Researcher: The target is a VOC domain-containing protein from Actinomycetota.

Target sequence: MLVGLGHVDLVCRDLERSLAFYASVLGPLGLQPPVLFEGERGEQIHYLRFPTAGSGSLGLRQAQEKQAFELYAPGLHHLAFRVESEADVEAAHAAAVDAGAEVLHAPRRWPEYHPTYFATFFLDPDGFRVEVASRGDARLV

Starting nanobody sequence: QVQLVESGGALVQPGGSLRLSCAASGFTIKYKVLRWYRQAPGKEREWVAGMIAAINETSYEDSVKGRFTISRDDARNTVYLQMNSLKPEDTAVYYCNVLAYNDYWGQGTQVTVSS

Modelled complex:
């Protein structure tokens, strides 16, 4: 039986910058400190576990090529981090602003997705689109 | 209004010590990358010390290792550089840098080591 997404590894142009960014934005929401692993090329991988048991992790790796991320090229469009409440979405947005991120959408409802969907969108340091979302205190039905 | 303000630069004799401070306002330094740079007259700005706060890891340029210590106080939102056993070649303007999404720079504080 499928249980969920285990992890997603992001390739970062500046690993230190990305570590600081994700720790700043998601650390206060329970993203765990990085644990170091070794990749198949001997490279360092920083895995930051989500706080809920079995909910997976975010991996960060240093880019080995200089090519920029291209949002609408074949690949990954964005990641959404699920949080428990609208207050958590507001906190992620405030932390992203504190870190200096470009905000694409301030926290608001997105009824086109679900009646209680509440989310904010911003860019990470590589221009990768990040969403933080809750389905709020209202009914998910 | 993001601002970094360095202080503590002074004239000191060789072998002396100084503690530089860098007060941040308009954003928090917790989880960020904290760095000190210096620029001597007629030279390019050079990295001196750094801290990756998220993993509490420090690093130093070879010529200052063992003499300089970077630290932080998250409650005061302040970065420090303790400089011991100062030498004439440490004479420079010292700059604080904080990194997350953007780079933030202070205006610098002058350190002069001379008898």
């Amino acid at each position: 039986m499928l249980v969920g997404l285990g992890h997603v590894d992001l390739v970062c142009r500046d690993l230190e910058r990305s570590l600081a960014f994700y720790a700043s934005v998601l650390g206060p929401l329970g993203l765990q400190p990085p644990v170091l692993f070794e990749g198949e090329r001997g490279e360092q991988i920083h895995y930051l576990r989500f706080p809920t048991a079995g909910s997976g992790s975010l991996g960060l790796r240093q880019a080995q090529e200089k090519q920029a991320f291209e949002l609408y090229a074949p690949g990954l469009h964005h990641l959404a981090f699920r949080v428990e409440s609208e207050a958590d979405v507001e906190a992620a947005h405030a932390a992203a602003v504190d870190a200096g991120a470009e905000v694409l959408h301030a926290p608001r409802r997105w009824p086109e997705y679900h009646p209680t969907y509440f989310a904010t969108f911003f860019l990470d340091p590589d221009g990768f689109r990040v969403e933080v979302a809750s389905r709020g205190d209202a009914r998910l039905v | 209004q993001v601002q970094l303000v360095e202080s503590g630069g002074a004239l000191v004799q060789p072998g002396g010590s100084l503690r530089l401070s860098c007060a941040a306002s308009g954003f928090t330094i917790k989880y960020k990358v904290l760095r000190w740079y210096r620029q001597a007259p007629g030279k390019e700005r050079e990295w001196v010390a750094g801290m990756i706060a998220a993993i509490n890891e420090t690093s130093y340029e070879d010529s200052v290792k063992g003499r300089f210590t970077i630290s932080r106080d998250d409650a005061r939102n302040t970065v420090y550089l303790q400089m011991n056993s100062l030498k004439p070649e440490d004479t420079a303007v010292y700059y604080c840098n904080v990194l997350a999404y953007n780079d933030y720079w202070g205006q610098g504080t002058q350190v002069t080591v001379s008898s």

Modeller: Every structure and outcome here is predicted, and none rests on a binding measurement.

Researcher: The first step is A54→F + L99→V. In CDR2, A54 only grazes target L19, A23 and P34, while L99 in CDR3 rests against target R17. What happens?

Modeller: Predicted binding is improved, and this becomes the working design. F54 lies across target A23, G27, Q32, P33 and P34, and V99 still meets R17. The ring plausibly fills space between helix and loop that alanine leaves empty, though neither edit is tested alone.

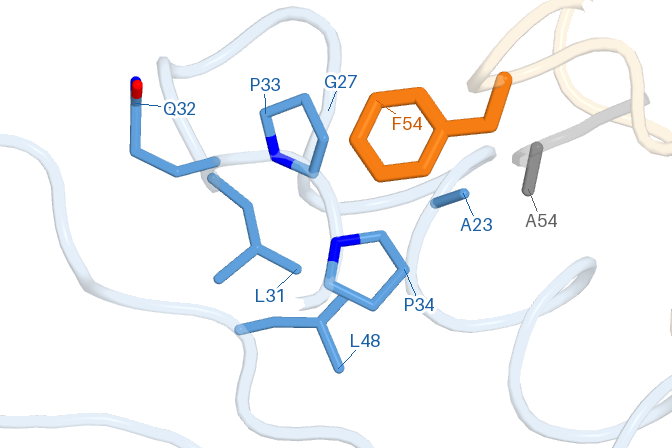
A54→F beside target A23, G27 and L31 to P34, with the old side chain gray, the new one orange and target residues blue. Throughout, dashed lines are the polar contacts of just the one model drawn; the discussion ignores those that don't recur across predictions.

Researcher: What about K30→H in CDR1, where the lysine just brushes target S24?

Modeller: It scores far below the working design. H30 has no lasting contact, and binder K32 and F54 lose some packing. The lysine's faint contact doesn't explain so large a drop.

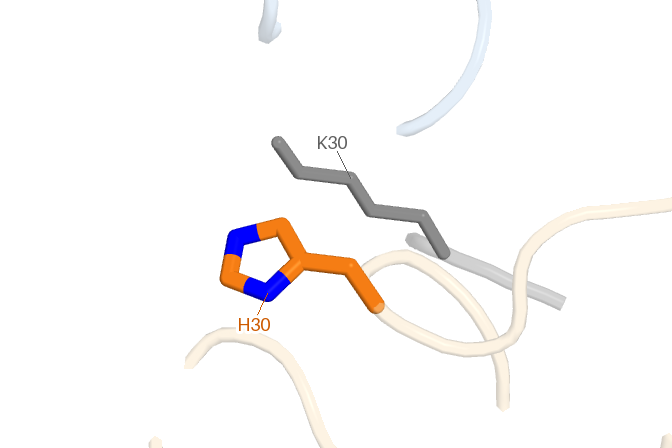
K30→H, with no target residue near enough to draw.

Researcher: N102 in CDR3 skims target R17, A99 and G100. How does N102→K fare?

Modeller: Predicted binding is essentially unchanged, so N102 stays. Lysine skims the same residues and apparently finds no partner for its charge.

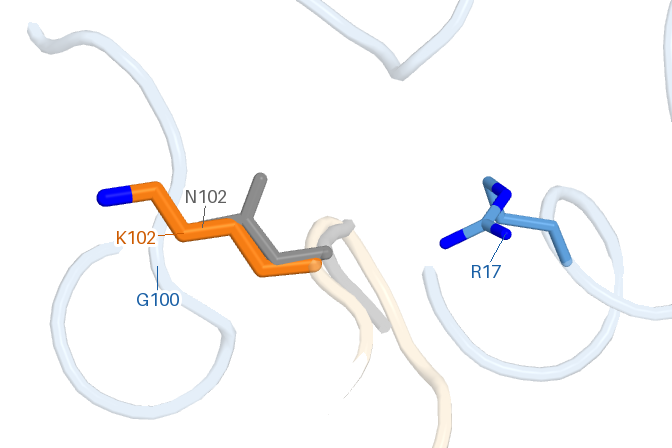
N102→K near target R17 and G100.

Researcher: And F27→H, at a CDR1 ring that hardly reaches target D98?

Modeller: It ranks about the same and isn't kept. H27 is equally peripheral. Binder N102 gains hydrogen bonds to the target backbone and binder I55 loses target P33, with no clear net effect.

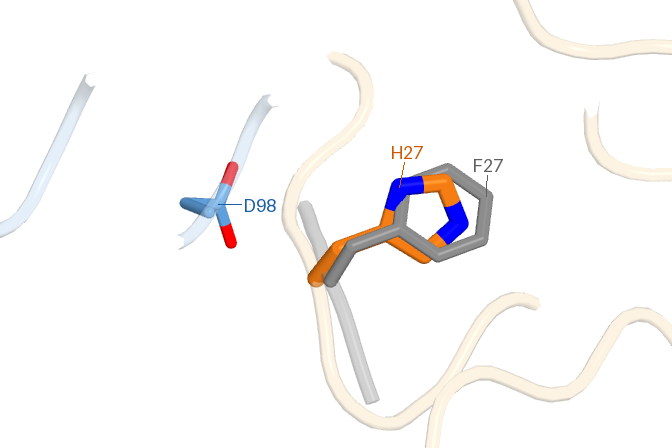
F27→H beside target D98.

Researcher: T28 in CDR1 sits against target D98, hydrogen bonding through both backbone and side chain. What does T28→S do?

Modeller: Computed binding holds about level, and T28 remains. Serine keeps only the backbone bond, which suggests the threonine side chain adds little.

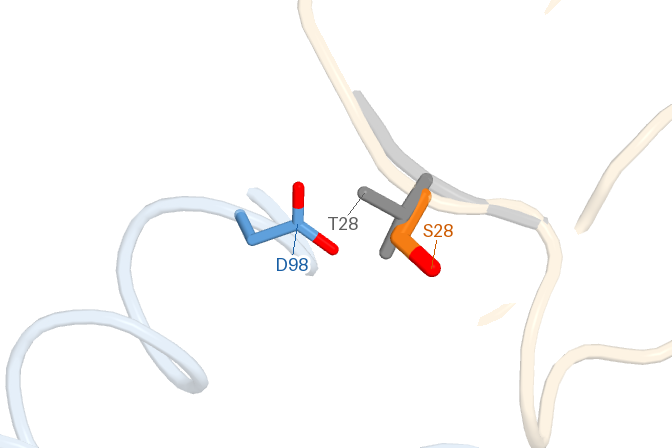
T28→S beside target D98.

Researcher: This step is F27→Y + Y31→N + F54→Q + Y104→S. Y31 in CDR1 covers target A23, S24, G27 and P28, next to the patch under F54. F27 lightly meets target D98, and Y104 in CDR3 grazes target A99 and G100.

Modeller: The variant ranks far worse and is dropped. No reliable binding arrangement emerges. Replacing the well-packed rings at 31 and 54 with smaller amides is a likely cause, but the edits can't be separated.

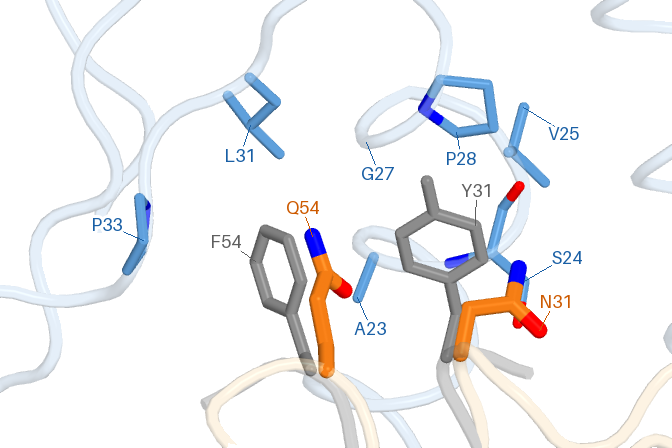
F54→Q and Y31→N laid onto the earlier design's pose, near target A23, S24, P28 and P33.

Researcher: Binder A100 in CDR3 nestles against target A99. What comes of A100→D?

Modeller: Computed binding goes down sharply, so alanine stays. The binder can't be placed with confidence. Aspartate probably brings too much bulk and charge into a snug site near the target's acidic D98.

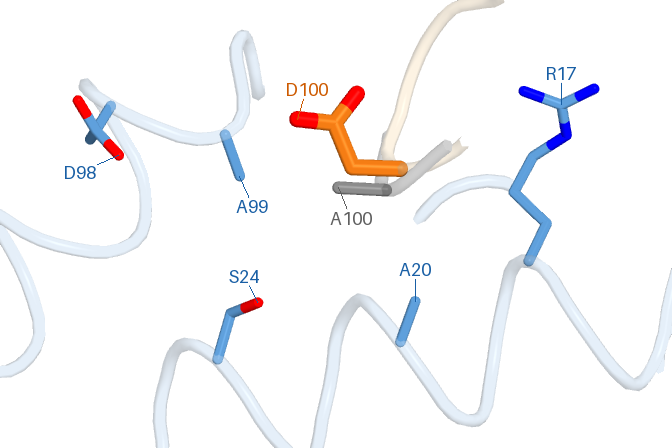
A100→D among target R17, A20, D98 and A99.

Researcher: What about Y104→R, where the tyrosine only grazes target A99 and G100?

Modeller: It outperforms the working design in silico and is carried forward. R104 hydrogen bonds to the backbone of target D98. Its long, positive side chain likely suits the exposed carbonyls at that helix end.

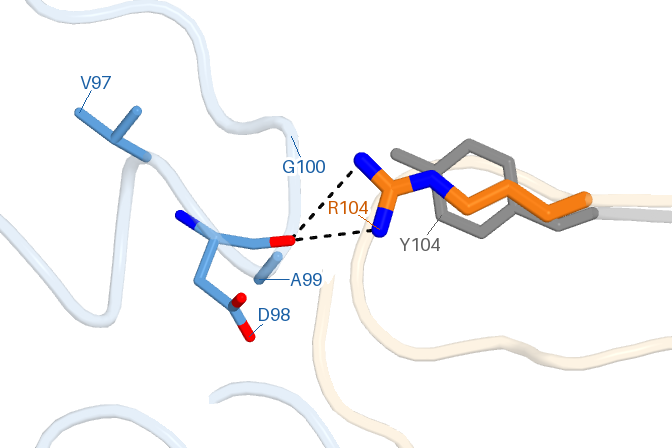
Y104→R beside target V97, D98, A99 and G100.

Researcher: Now V33→T + F54→M. V33 in CDR1 leans on target E16, and F54 on target A23, Q32, P33 and P34.

Modeller: Predicted binding is reduced, and the pair is set aside. T33 hardly reaches E16, which binder I52 also loses, while M54 keeps the ring's partners. Looser packing at E16 or the loss of a rigid ring could be responsible.

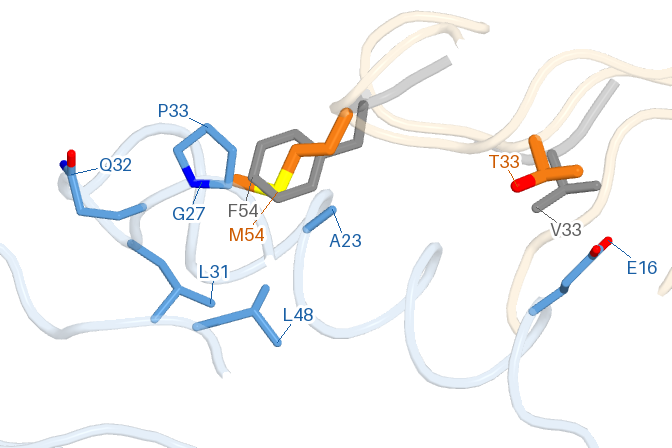
F54→M and V33→T with target E16, A23, Q32 and P33.

Researcher: How about F54→V + R104→K? F54 covers that same patch, and R104 bonds to the backbone of target D98.

Modeller: It underperforms heavily in silico, so neither edit is kept. There is no dependable pose to inspect. Valine may be too short to span the patch, and lysine may not reproduce arginine's hydrogen bond.

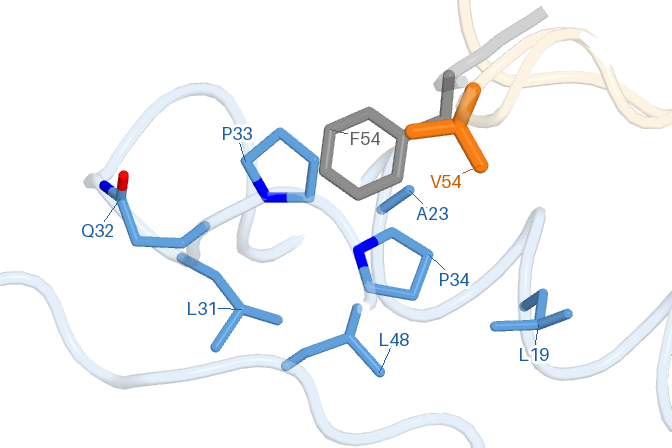
F54→V facing target A23, Q32, P33 and P34.

Researcher: Take F54→Y + V99→A + Y101→Q + D103→Y. Besides the F54 patch, this involves target R17, which touches V99, forms a salt bridge with D103 and bonds to the backbone of Y101. That CDR3 tyrosine also contacts target F21, A99, G100, A101, D124 and P125.

Modeller: This scores far below the working design, which stands. The complex is too uncertain to read contacts from. Losing both a broadly packed ring and a salt bridge could explain it, though no single edit can be blamed.

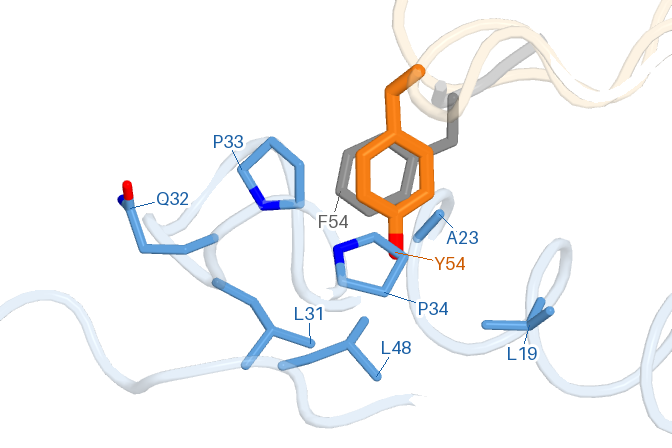
F54→Y near target A23, L31, P34 and L48.

Researcher: Another step is V33→N + E57→S + V99→Q + N102→K. V33 touches target E16, V99 touches target R17, and N102 now bonds to the backbone of target G100. E57 in CDR2 has no stable partner.

Modeller: Computed binding goes up, and all four edits enter the working design. N33 stays against E16 and adds a hydrogen bond to its backbone, Q99 keeps R17, and S57 remains free. K102 rests on G100, with a backbone-to-backbone bond to target A99. The amides may suit this charged stretch of helix better than valines do. N102→K alone makes no difference in the earlier step, so the gain probably needs at least one of the others.

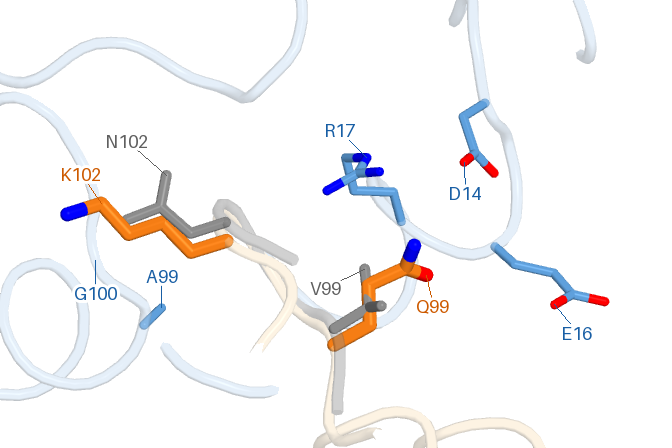
N102→K and V99→Q with target E16, R17, A99 and G100.

Researcher: What of T28→I + Y31→Q? T28 hydrogen bonds to target D98, and Y31 covers target A23, S24, G27 and P28.

Modeller: Predicted binding is greatly reduced, and both are discarded. Neither new residue holds a contact. Glutamine may lack the flat surface this patch favors, and isoleucine has no hydroxyl to offer D98.

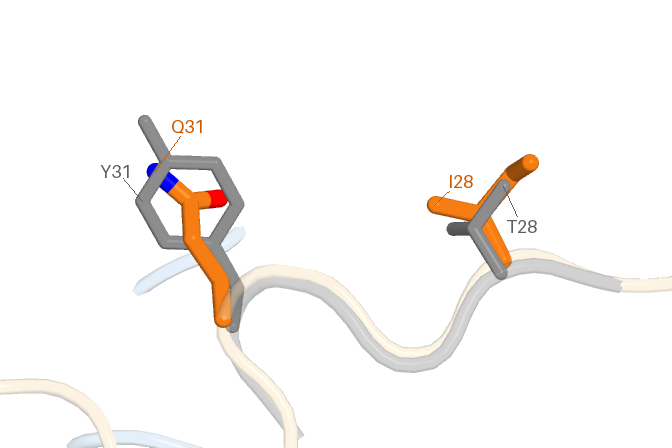
Y31→Q and T28→I, with the old binder laid onto the new pose and no target residue close enough to draw.

Researcher: And T28→S + Y31→T, starting from those same contacts?

Modeller: That ranks far worse and isn't adopted. S28 keeps the backbone bond to D98. T31 touches target A23 and S24 and hydrogen bonds to S24, but misses G27 and P28. Since T28→S alone is neutral earlier, the lost ring is the likelier cause, and new hydrogen bonds don't seem to compensate.

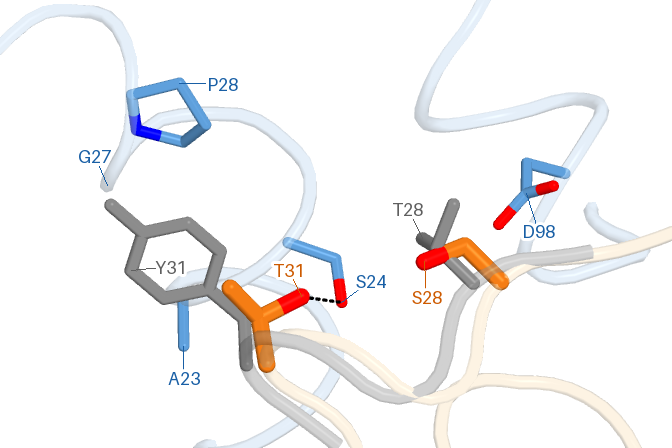
Y31→T and T28→S with target A23, S24, P28 and D98.

Researcher: Consider Y31→W + F54→L. Y31 has those same partners, and F54 now reaches target A23, G27, L31, Q32, P33, P34 and L48.

Modeller: Computed binding goes down steeply, so the working design stands. W31 retains the tyrosine's partners, whereas L54 holds only A23 and P34. That shrunken footprint is a plausible cause, although tryptophan's bulk may also cost something.

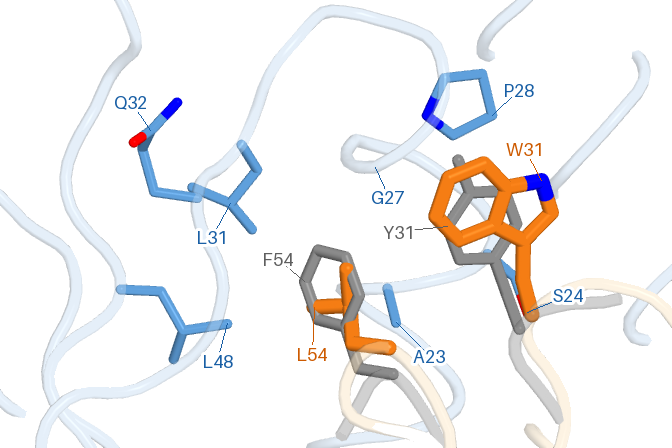
F54→L and Y31→W among target A23, G27, P28, L31 and L48.

Researcher: How does Y31→H + A100→T + Y101→F + R104→Y do? Y31 lies by target P28, A100 against target A20 and A99, Y101 among target F21, D124 and P125, and R104 at the backbone of target D98.

Modeller: It underperforms by a wide margin in silico and is left behind. With no trustworthy pose, the reason is open. Threonine may crowd the alanine site, while the other edits shrink a ring or remove hydrogen-bonding groups.

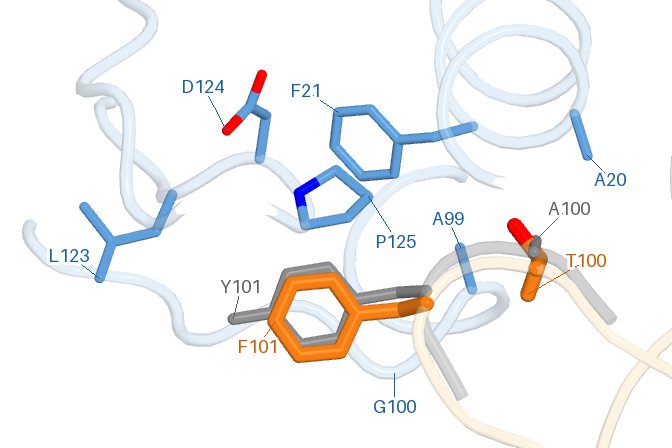
Y101→F and A100→T near target A20, F21, A99, D124 and P125.

Researcher: What happens with K32→F + I55→M? K32 in CDR1 forms a salt bridge with target D98 and touches target A99, and I55 in CDR2 meets target P34.

Modeller: The pair scores far below the working design and isn't retained. The binder sits differently, with F32 against target L19, P34, L36 and H46, and M55 without a steady partner. The salt bridge may help set the original orientation.

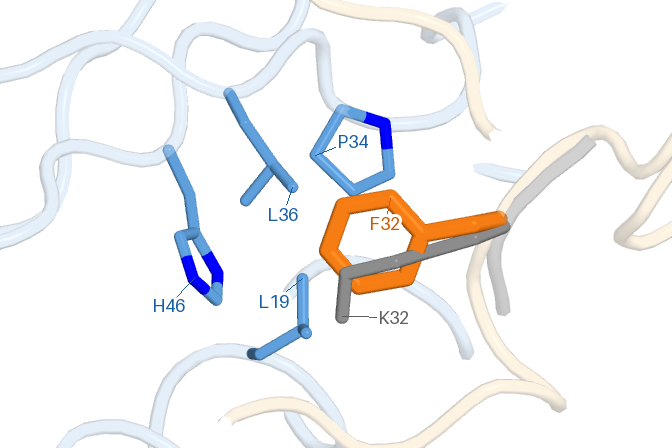
K32→F near target L19, P34, L36 and H46, with the old binder laid onto the new pose.

Researcher: And Y31→N + A53→L? Y31 covers target A23, S24, G27 and P28, while A53 in CDR2 sits against target A20.

Modeller: Predicted binding is much reduced, and neither edit is kept. No convincing placement emerges. Asparagine probably gives up the ring's packing, and leucine may be too large so close to the helix.

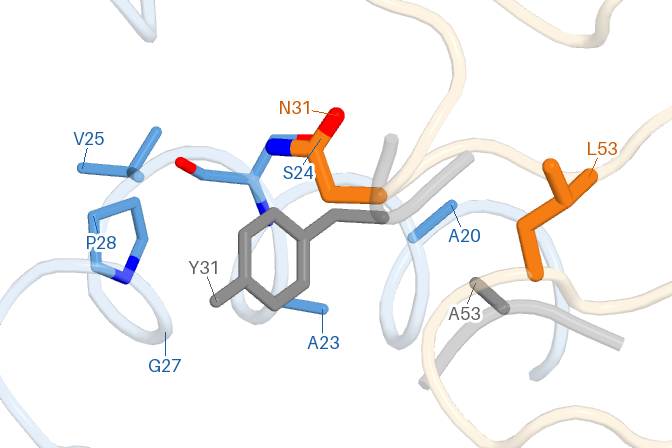
Y31→N and A53→L laid onto the earlier design's pose, near target A20, A23, S24 and P28.

Researcher: Which design is best overall?

Modeller: The one carrying V33→N + A54→F + E57→S + L99→Q + N102→K + Y104→R. It ranks far better than the start, and its interface is predicted with confidence.

Final sequence: QVQLVESGGALVQPGGSLRLSCAASGFTIKYKNLRWYRQAPGKEREWVAGMIAFINSTSYEDSVKGRFTISRDDARNTVYLQMNSLKPEDTAVYYCNVQAYKDRWGQGTQVTVSS

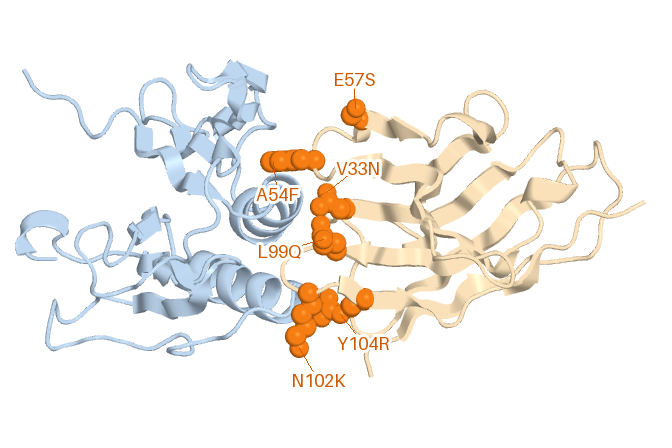
The whole final complex, with the target pale blue, the binder pale orange and side chains that differ from the start as orange spheres.

Researcher: What does this target want from a binder?

Modeller: The predictions favor three aromatic anchors: Y31 over target A23 to P28, F54 between that helix and the target's L31 to P34 loop, and Y101 by target F21, D124 and P125. Every variant replacing one of them ranks worse, although each also carries other edits.

Around these, they favor complementary polar groups. Binder K32, R35 and D103 form salt bridges with target D98, E16 and R17 respectively, though none is tested alone. Binder R104 and N33 hydrogen bond to the target backbone, and arginine at 104 is the one gain traced to a single edit. Binder positions 27, 28 and 102 tolerate histidine, serine and lysine in that order.

Small residues seem preferred at binder 100, and perhaps 53, where the target helices come close. The predictions argue against aspartate at 100, histidine at 30, and trading broad ring packing for small polar side chains, even ones that add hydrogen bonds.